Engineer: The binder covers a patch of a growth inhibitor from Halobacteria, made of a long loop, a short acidic stretch of helix and neighbouring strands.

The target sequence, possibly a single domain, is MTDRAYSRGAVIKGPDLFGPHAHRPYVCLSTDSPPFRDEEAVYAAVTTTRRSEAIPLADEEFTSGGLPRESYVNPWVLTTIKHADIADTEGHLSDETVETVARAAGSHLGVFD

The starting binder is QFFFFFFSPYTSTRELLSLLREFLRELRLAKRRGDDEEAAAAAAALAEILQALYDELQDGRLTADQIEDFEDYVAAALKAIDN

Here is the predicted structure of the unmutated complex.
Amino acid sequence: MTDRAYSRGAVIKGPDLFGPHAHRPYVCLSTDSPPFRDEEAVYAAVTTTRRSEAIPLADEEFTSGGLPRESYVNPWVLTTIKHADIADTEGHLSDETVETVARAAGSHLGVFD
Amino acid sequence: QFFFFFFSPYTSTRELLSLLREFLRELRLAKRRGDDEEAAAAAAALAEILQALYDELQDGRLTADQIEDFEDYVAAALKAIDN
């Protein structure tokens, strides 16, 4: 088992790839297995806009920290974020919530098991 | 779960924002549960944290990103207190 600064379930401030702002929230989905895990990981984007299939990040879903507004994770919006580009950590989700998000992401990618 | 916090002059802005996120979540959960004592304690802690962050803002010690965070959390905290 490896202790990581940005573990699976971490909610972080990463670069806003599509907006005019410096940062937005993302949820870390990667396990410890991917190559280059010390430098980068796979994240799902978080938004304040409710959309079909988005998963609510209610306060109960966090084991630490939280977000200021009602927020949703979009499991179909996946990106790699380098650890060097992370501005801060906003909180951490429960293992159950992370698994729900990861399974939804896998389903959107056509993974059936 | 009631907390008393004394913020030292060495408590960083990042640490203050971390506490703000935690206590905002605790306030909202306490209100949903109808736990008036816990909600009052979390609101009191939030007020102290917000005052400390406001002092940092007035002293020019917040970055642009931290100012945006502060503004978002002020709005969220006021809404949660008034709820």
């Amino acid at each position: 088992m490896t202790d990581r600064a940005y573990s699976r379930g971490a909610v972080i401030k990463g670069p806003d790839l599509f907006g005019p702002h410096a940062h937005r929230p993302y949820v870390c989905l990667s396990t410890d297995s991917p190559p280059f895990r010390d430098e980068e990981a796979v994240y799902a984007a978080v938004t304040t806009t409710r959309r079909s299939e988005a998963i609510p990040l209610a306060d109960e879903e966090f084991t630490s920290g939280g977000l200021p507004r009602e927020s949703y994770v979009n499991p179909w919006v996946l990106t790699t974020i380098k650890h060097a580009d992370i501005a801060d950590t906003e909180g951490h989700l429960s293992d159950e919530t992370v698994e729900t998000v990861a399974r939804a992401a896998g389903s959107h990618l056509g993974v059936f098991d | 779960q009631f907390f008393f916090f004394f913020f030292s002059p060495y408590t960083s802005t990042r640490e203050l924002l971390s506490l703000l996120r935690e206590f905002l979540r605790e306030l909202r959960l306490a209100k949903r549960r109808g736990d008036d004592e816990e909600a009052a304690a979390a609101a009191a802690a939030l007020a102290e944290i917000l005052q400390a962050l406001y002092d940092e803002l007035q002293d020019g010690r917040l970055t642009a990103d931290q100012i945006e965070d502060f503004e978002d959390y002020v709005a969220a905290a006021l809404k949660a207190i008034d709820n």

How do they meet?

Analyst: The binder's first and third helices lie against the target's D59 and E60, its loop from F62 to R69, and strand residues including K13, D88 and E90. All structures and binding outcomes here are predictions, not measurements.

Engineer: The first variant changes R to L at position 14 and R to I at position 21. What happens?

Analyst: It is predicted to weaken binding greatly, leaving no reliable pose. Both arginines, on the first helix, form salt bridges with the target's D88, and R21 also pairs with its E90. Hydrocarbon side chains cannot replace those charge pairs, though the two losses are not separable here.

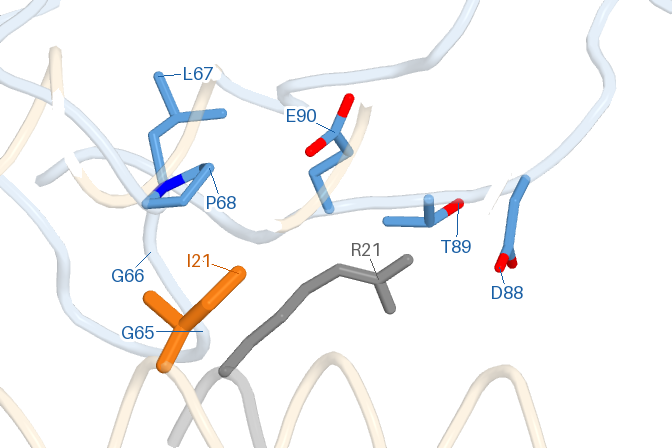
R to I at position 21, overlaid on the earlier pose near target G65, D88 and E90, with the old side chain gray, the new one orange and target residues blue. In every panel, a dashed line is a polar contact in that particular model; the description keeps to bonds found in a majority of the models.

Engineer: What about R to L at position 21 with L to M at position 24?

Analyst: Predicted binding is again far weaker, with no dependable placement. The binder's L24 only grazes target P68, so the likelier cause is the loss of R21 and its acidic partners.

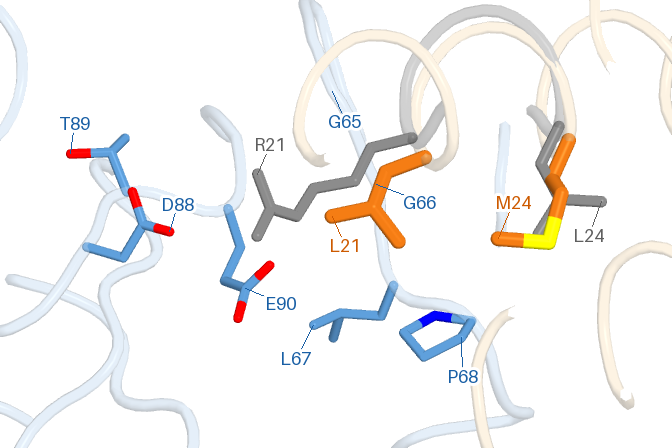
R to L at position 21 and L to M at position 24, near target P68, D88 and E90.

Engineer: And L to I at position 29, with E to K at position 38?

Analyst: This is predicted to strengthen binding and becomes the best design so far. I29 rests against target D59 and E60 as leucine did, while position 38, on the second helix, stays clear of the target. The binder's R32 gains a salt bridge to target D59. That may help, as may a more positive charge facing an acidic patch, but neither change is isolated.

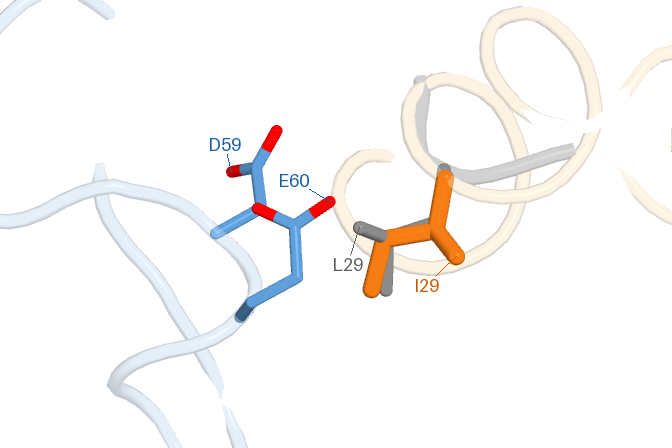
L to I at position 29, beside target D59 and E60.

Engineer: On that design, what do E to D at position 22 and D to S at position 69 do?

Analyst: Together they are predicted to strengthen binding, and both are kept. The shorter D22 stops packing on target S64 but retains the hydrogen bond to the G65 backbone. On the third helix, S69 trades a salt bridge with target K13 for a hydrogen bond to D88, plausibly easing repulsion near that acid. The binder's D72 takes over K13, its R21 bonds to the target's T89 backbone and its Y73 to E90, while R14 and D72 let go of target A87 and P68, respectively.

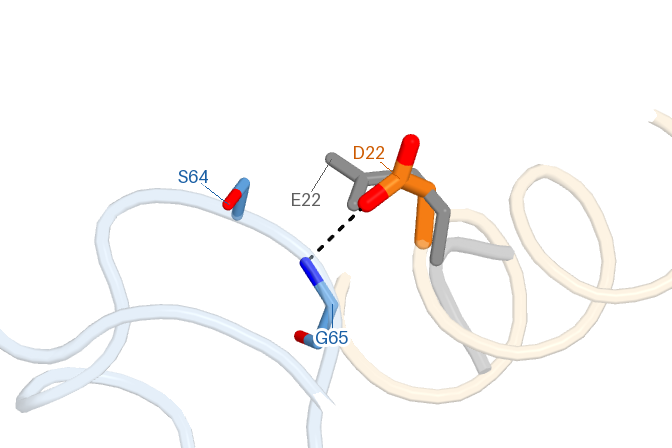
E to D at position 22, beside target S64 and G65.

Engineer: Next come R to V at position 21 and A to P at position 76.

Analyst: A large weakening of binding is predicted, and the pose becomes uncertain. Valine cannot reproduce R21's bonds to target D88, T89 and E90. Proline may also distort the third helix where A76 sits against target P68. Either could be enough.

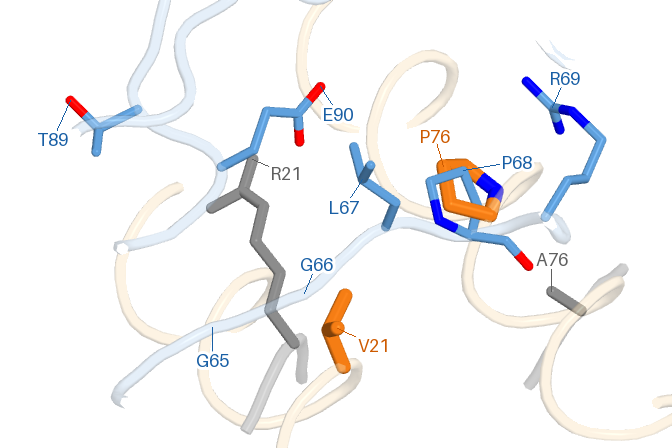
R to V at position 21 and A to P at position 76, overlaid on the earlier pose near target P68, T89 and E90.

Engineer: How about D to N at position 65 and Y to H at position 73?

Analyst: The pair is predicted to weaken binding sharply, with no convincing pose. The binder's D65 simply packs on target A87, whereas Y73 lies on L67 and P68 and hydrogen bonds to E90 and the G66 backbone. Histidine's shorter reach is the more plausible problem.

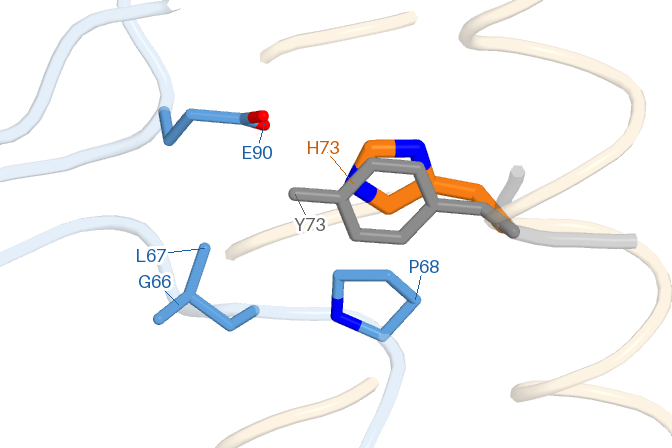
Y to H at position 73, overlaid on the earlier pose near target G66, L67, P68 and E90.

Engineer: What follows from R to Q at position 28 and E to Y at position 68?

Analyst: Binding is predicted to weaken substantially. Q28 still touches target D59 but loses arginine's salt bridge there and its hydrogen bonds to the L67 and P68 backbone. On the third helix, Y68 gives up glutamate's bonds to target K13 and H23 and merely brushes H21. Both changes remove polar contacts, so both may contribute.

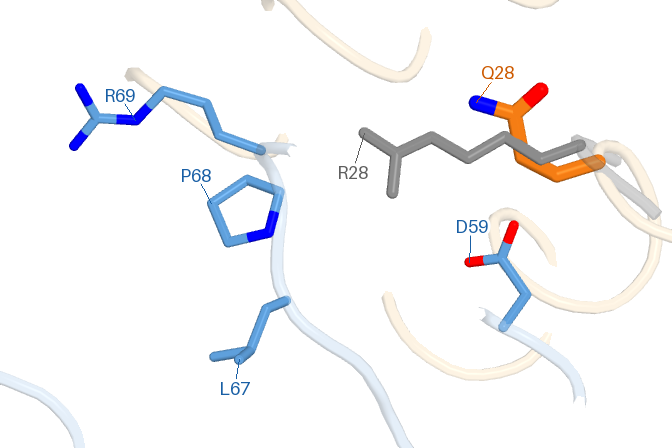
R to Q at position 28, near target D59, L67 and P68.

Engineer: And D to S at position 22, with A to M at position 76?

Analyst: That is predicted to weaken binding by a wide margin, which the contacts do not readily explain. S22 keeps the bond to the target's G65 backbone, and M76 reaches R69 as well as P68. The binder's D72 switches from target K13 to R69, but this alone says little.

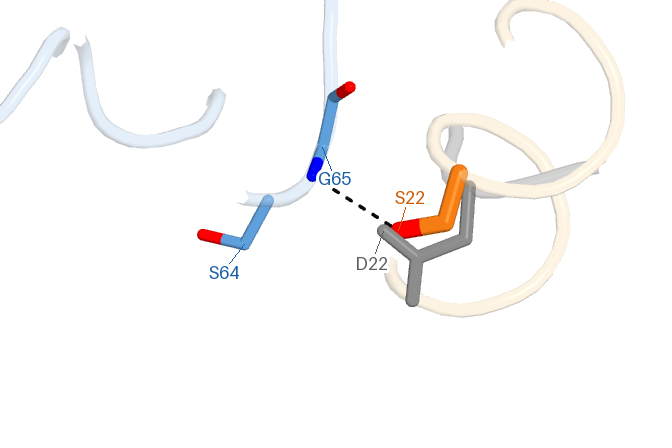
D to S at position 22, beside target S64 and G65.

Engineer: Suppose we take R to L at position 28 and R to I at position 33.

Analyst: Predicted binding weakens severely, and no pose can be trusted. The binder's R33 hardly reaches target E60, while R28 links D59 to the loop backbone. Leucine offers neither charge nor side-chain hydrogen bonds, which probably accounts for the loss.

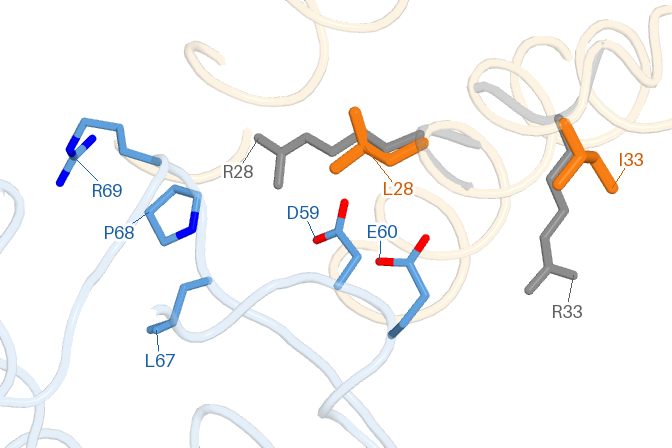
R to L at position 28 and R to I at position 33, overlaid on the earlier pose near target D59, E60, L67 and P68.

Engineer: What about L to N at position 24, R to L at position 25 and I to E at position 29?

Analyst: These are predicted to weaken binding heavily, leaving the placement unresolved. R25 normally stretches across target D59, F62 and S64 to bond with the G65 backbone, which leucine cannot do. E29 would put an acid against target D59 and E60, and N24 replaces a hydrophobic residue at the interface's edge. The blame cannot be divided.

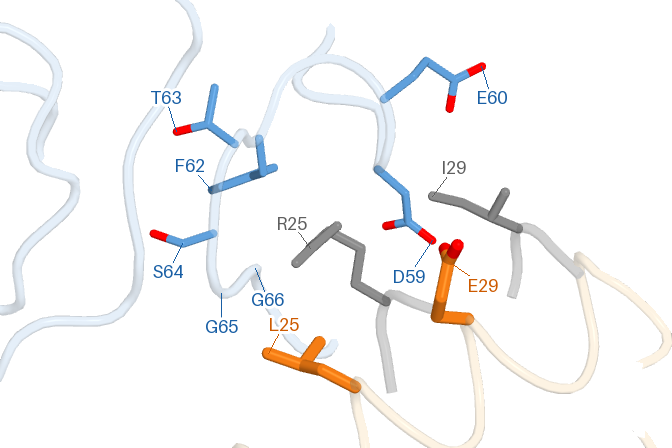
R to L at position 25 and I to E at position 29, near target D59, E60, F62 and G65.

Engineer: And L to K at position 24, with R to I at position 25?

Analyst: Here too, binding is predicted to weaken greatly, without a credible pose. Lysine keeps a positive charge nearby, but evidently does not stand in for R25 along the target's loop. Losing L24, which lightly touches target L67 and P68, could matter as well.

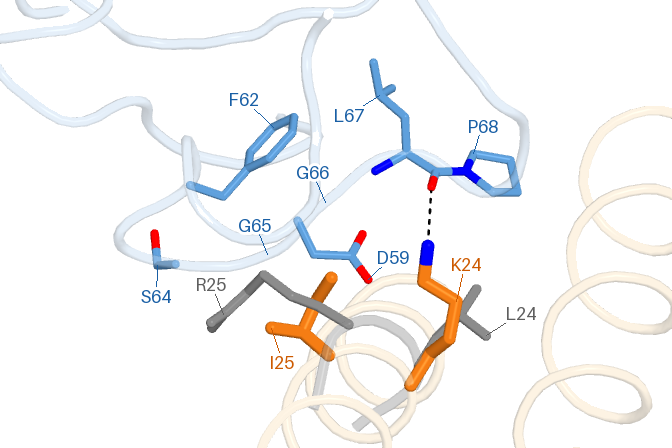
R to I at position 25 and L to K at position 24, near target F62, G65, L67 and P68.

Engineer: What do D to R at position 59, D to L at position 65 and V to K at position 74 give?

Analyst: They are predicted to strengthen binding, making this the best design so far. Only L65 touches the target, packing on A87 as aspartate did; a nonpolar side chain may suit that methyl group better. The binder's R59 and K74 add positive charge away from the interface. Its Y73 now packs on target G66, and D72 moves from K13 to P68 and R69. No single change can claim the gain.

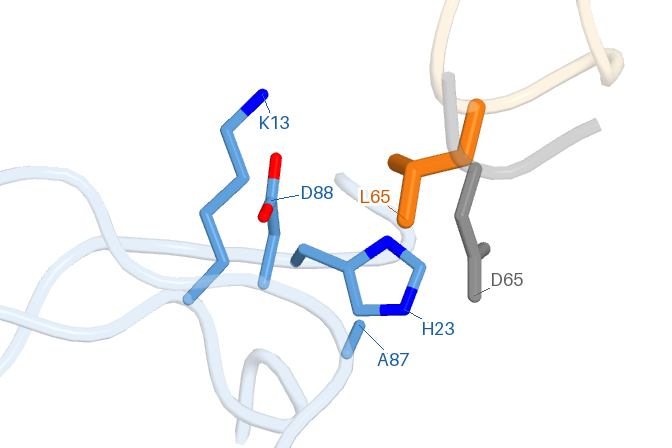
D to L at position 65, near target K13, H23, A87 and D88.

Engineer: From there, how do R to K at position 32 and A to F at position 76 fare?

Analyst: They are predicted to weaken binding. K32 pairs with target E60 but no longer with D59, which arginine's broader tip also reached. F76 extends beyond target P68 to R69, while the binder's D72 and Y73 lose their packing on P68 and G66, respectively. As with methionine, extra bulk here may unsettle the third helix.

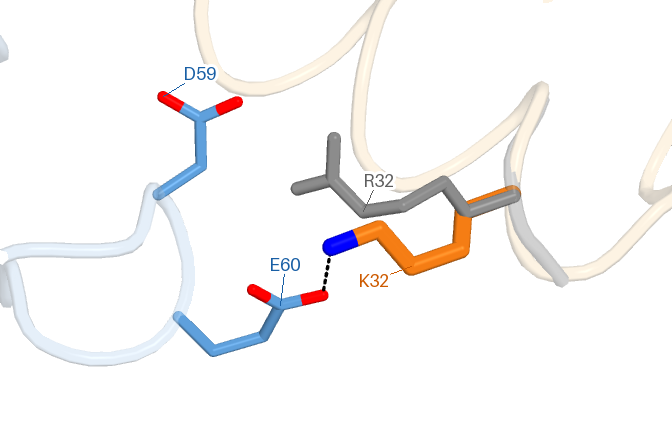
R to K at position 32, beside target D59 and E60.

Engineer: Next, L to V at position 24 and R to Q at position 25?

Analyst: The prediction is much weaker binding and no settled pose. Glutamine can donate hydrogen bonds, but lacks R25's length and charge beside target D59. Valine may also thin the packing near target P68.

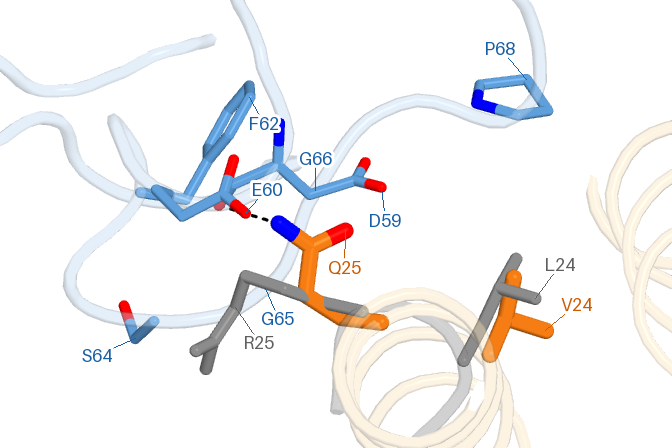
R to Q at position 25 and L to V at position 24, near target D59, F62, G65 and P68.

Engineer: And L to V at position 24 with I to K at position 29?

Analyst: This is also predicted to weaken binding greatly, though a pose survives. V24 loses its light touch on the target. K29 packs on target D59 but leaves E60 and forms no salt bridge, so opposite charge alone seems insufficient. With R25 retained, the result suggests that L24, I29 or both matter in their own right.

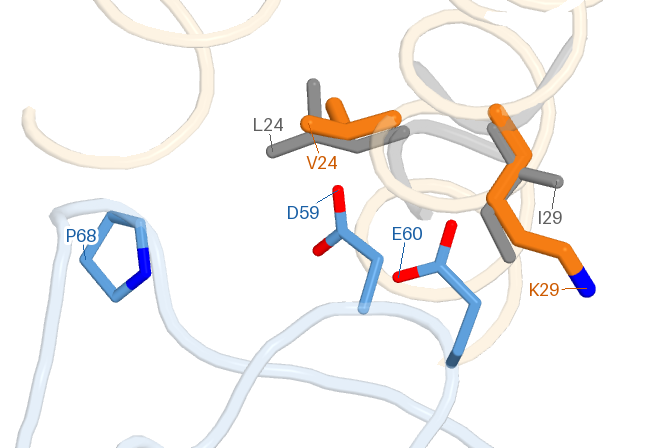
I to K at position 29 and L to V at position 24, near target D59, E60 and P68.

Engineer: What about T to P at position 13 and E to A at position 37?

Analyst: Predicted binding is essentially unchanged, so neither is kept. These positions, on the first and second helices, make no lasting target contact before or after. The binder's Y73 stops packing on target G66, apparently at little cost.

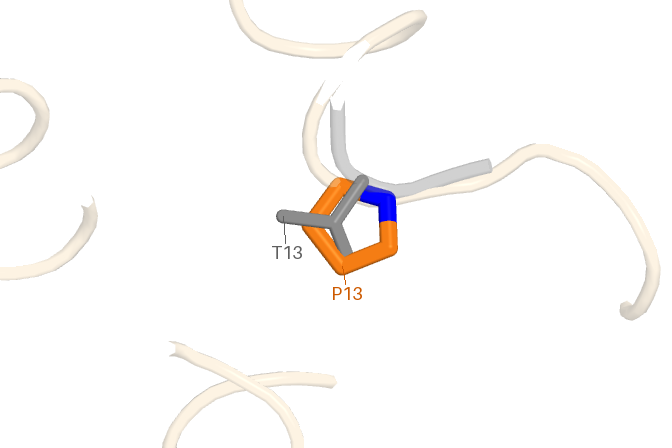
T to P at position 13, with no target residue close enough to show.

Engineer: And S to T at position 8, with R to K at position 14?

Analyst: Binding is predicted to stay about level, and the best design so far stands. Both changes are conservative and make no stable target contact. Position 8 lies in a loop, and R14 has by now lost its starting salt bridge to target D88.

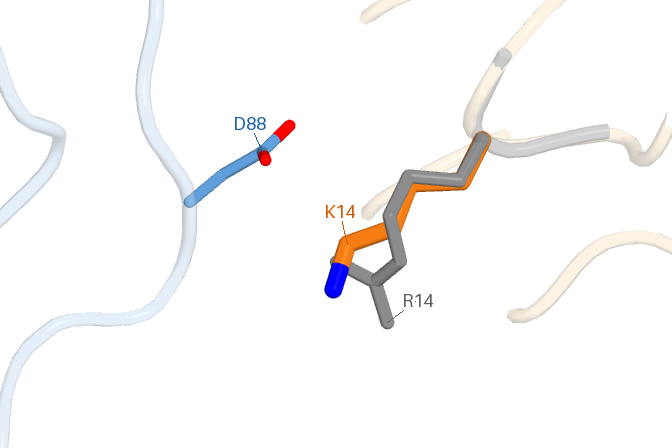
R to K at position 14, near target D88.

Engineer: What of R to K at position 28 and R to D at position 33?

Analyst: They are predicted to weaken binding steeply. K28 keeps the salt bridge to target D59 but loses the hydrogen bonds to the L67 and P68 backbone, suggesting that arginine supplies more than charge. D33 loses a faint contact with target E60 and adds an acid nearby, which may also hurt.

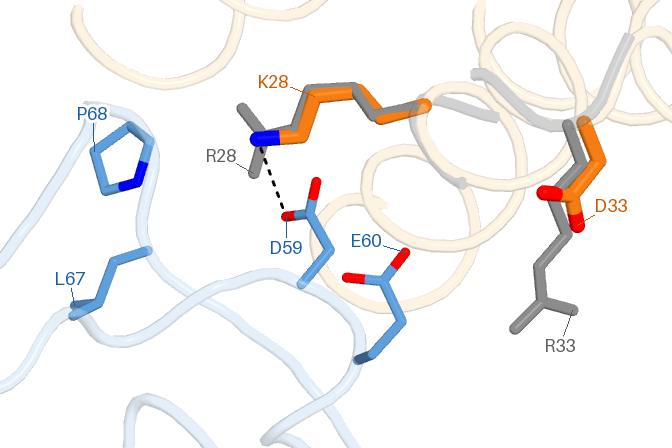
R to K at position 28 and R to D at position 33, near target D59, E60, L67 and P68.

Engineer: Which design comes out best overall?

Analyst: The one carrying D22, I29, K38, R59, L65, S69 and K74. It is predicted to bind far more strongly than the start, with a confidently modelled interface.

Its sequence is QFFFFFFSPYTSTRELLSLLRDFLRELRIAKRRGDDEKAAAAAAALAEILQALYDELQRGRLTALQIESFEDYKAAALKAIDN

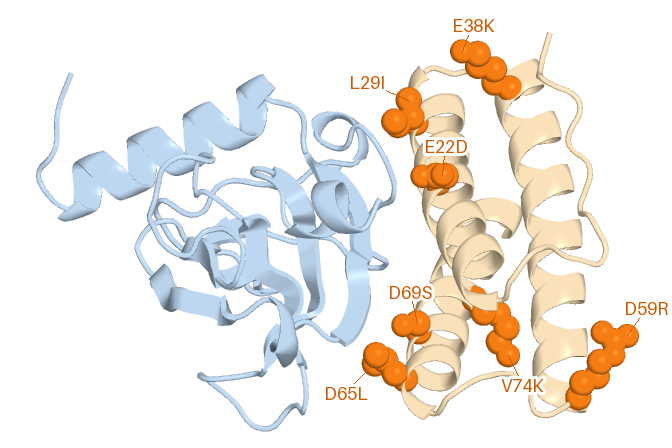
The final complex, with the target pale blue, the binder pale orange and side chains that differ from the start as orange spheres.

Engineer: So what does this target want from a binder?

Analyst: The predictions favor arginines at positions 21, 25, 28 and 32 of the first helix, meeting the target's acids and, for the first three, its exposed backbone. Alongside them, they favor D22 by target G65, leucine at 24 and isoleucine at 29. On the third helix, they favor Y73 spanning the target's loop and E90, a small A76 against P68, D72 near R69, and uncharged L65 and S69 by the strands.

They disfavor replacing those arginines, even with lysine at 28 or 32, shortening Y73, placing charge at 29, or putting bulk or proline at 76. Because every variant combines changes, these preferences for individual positions remain inferences.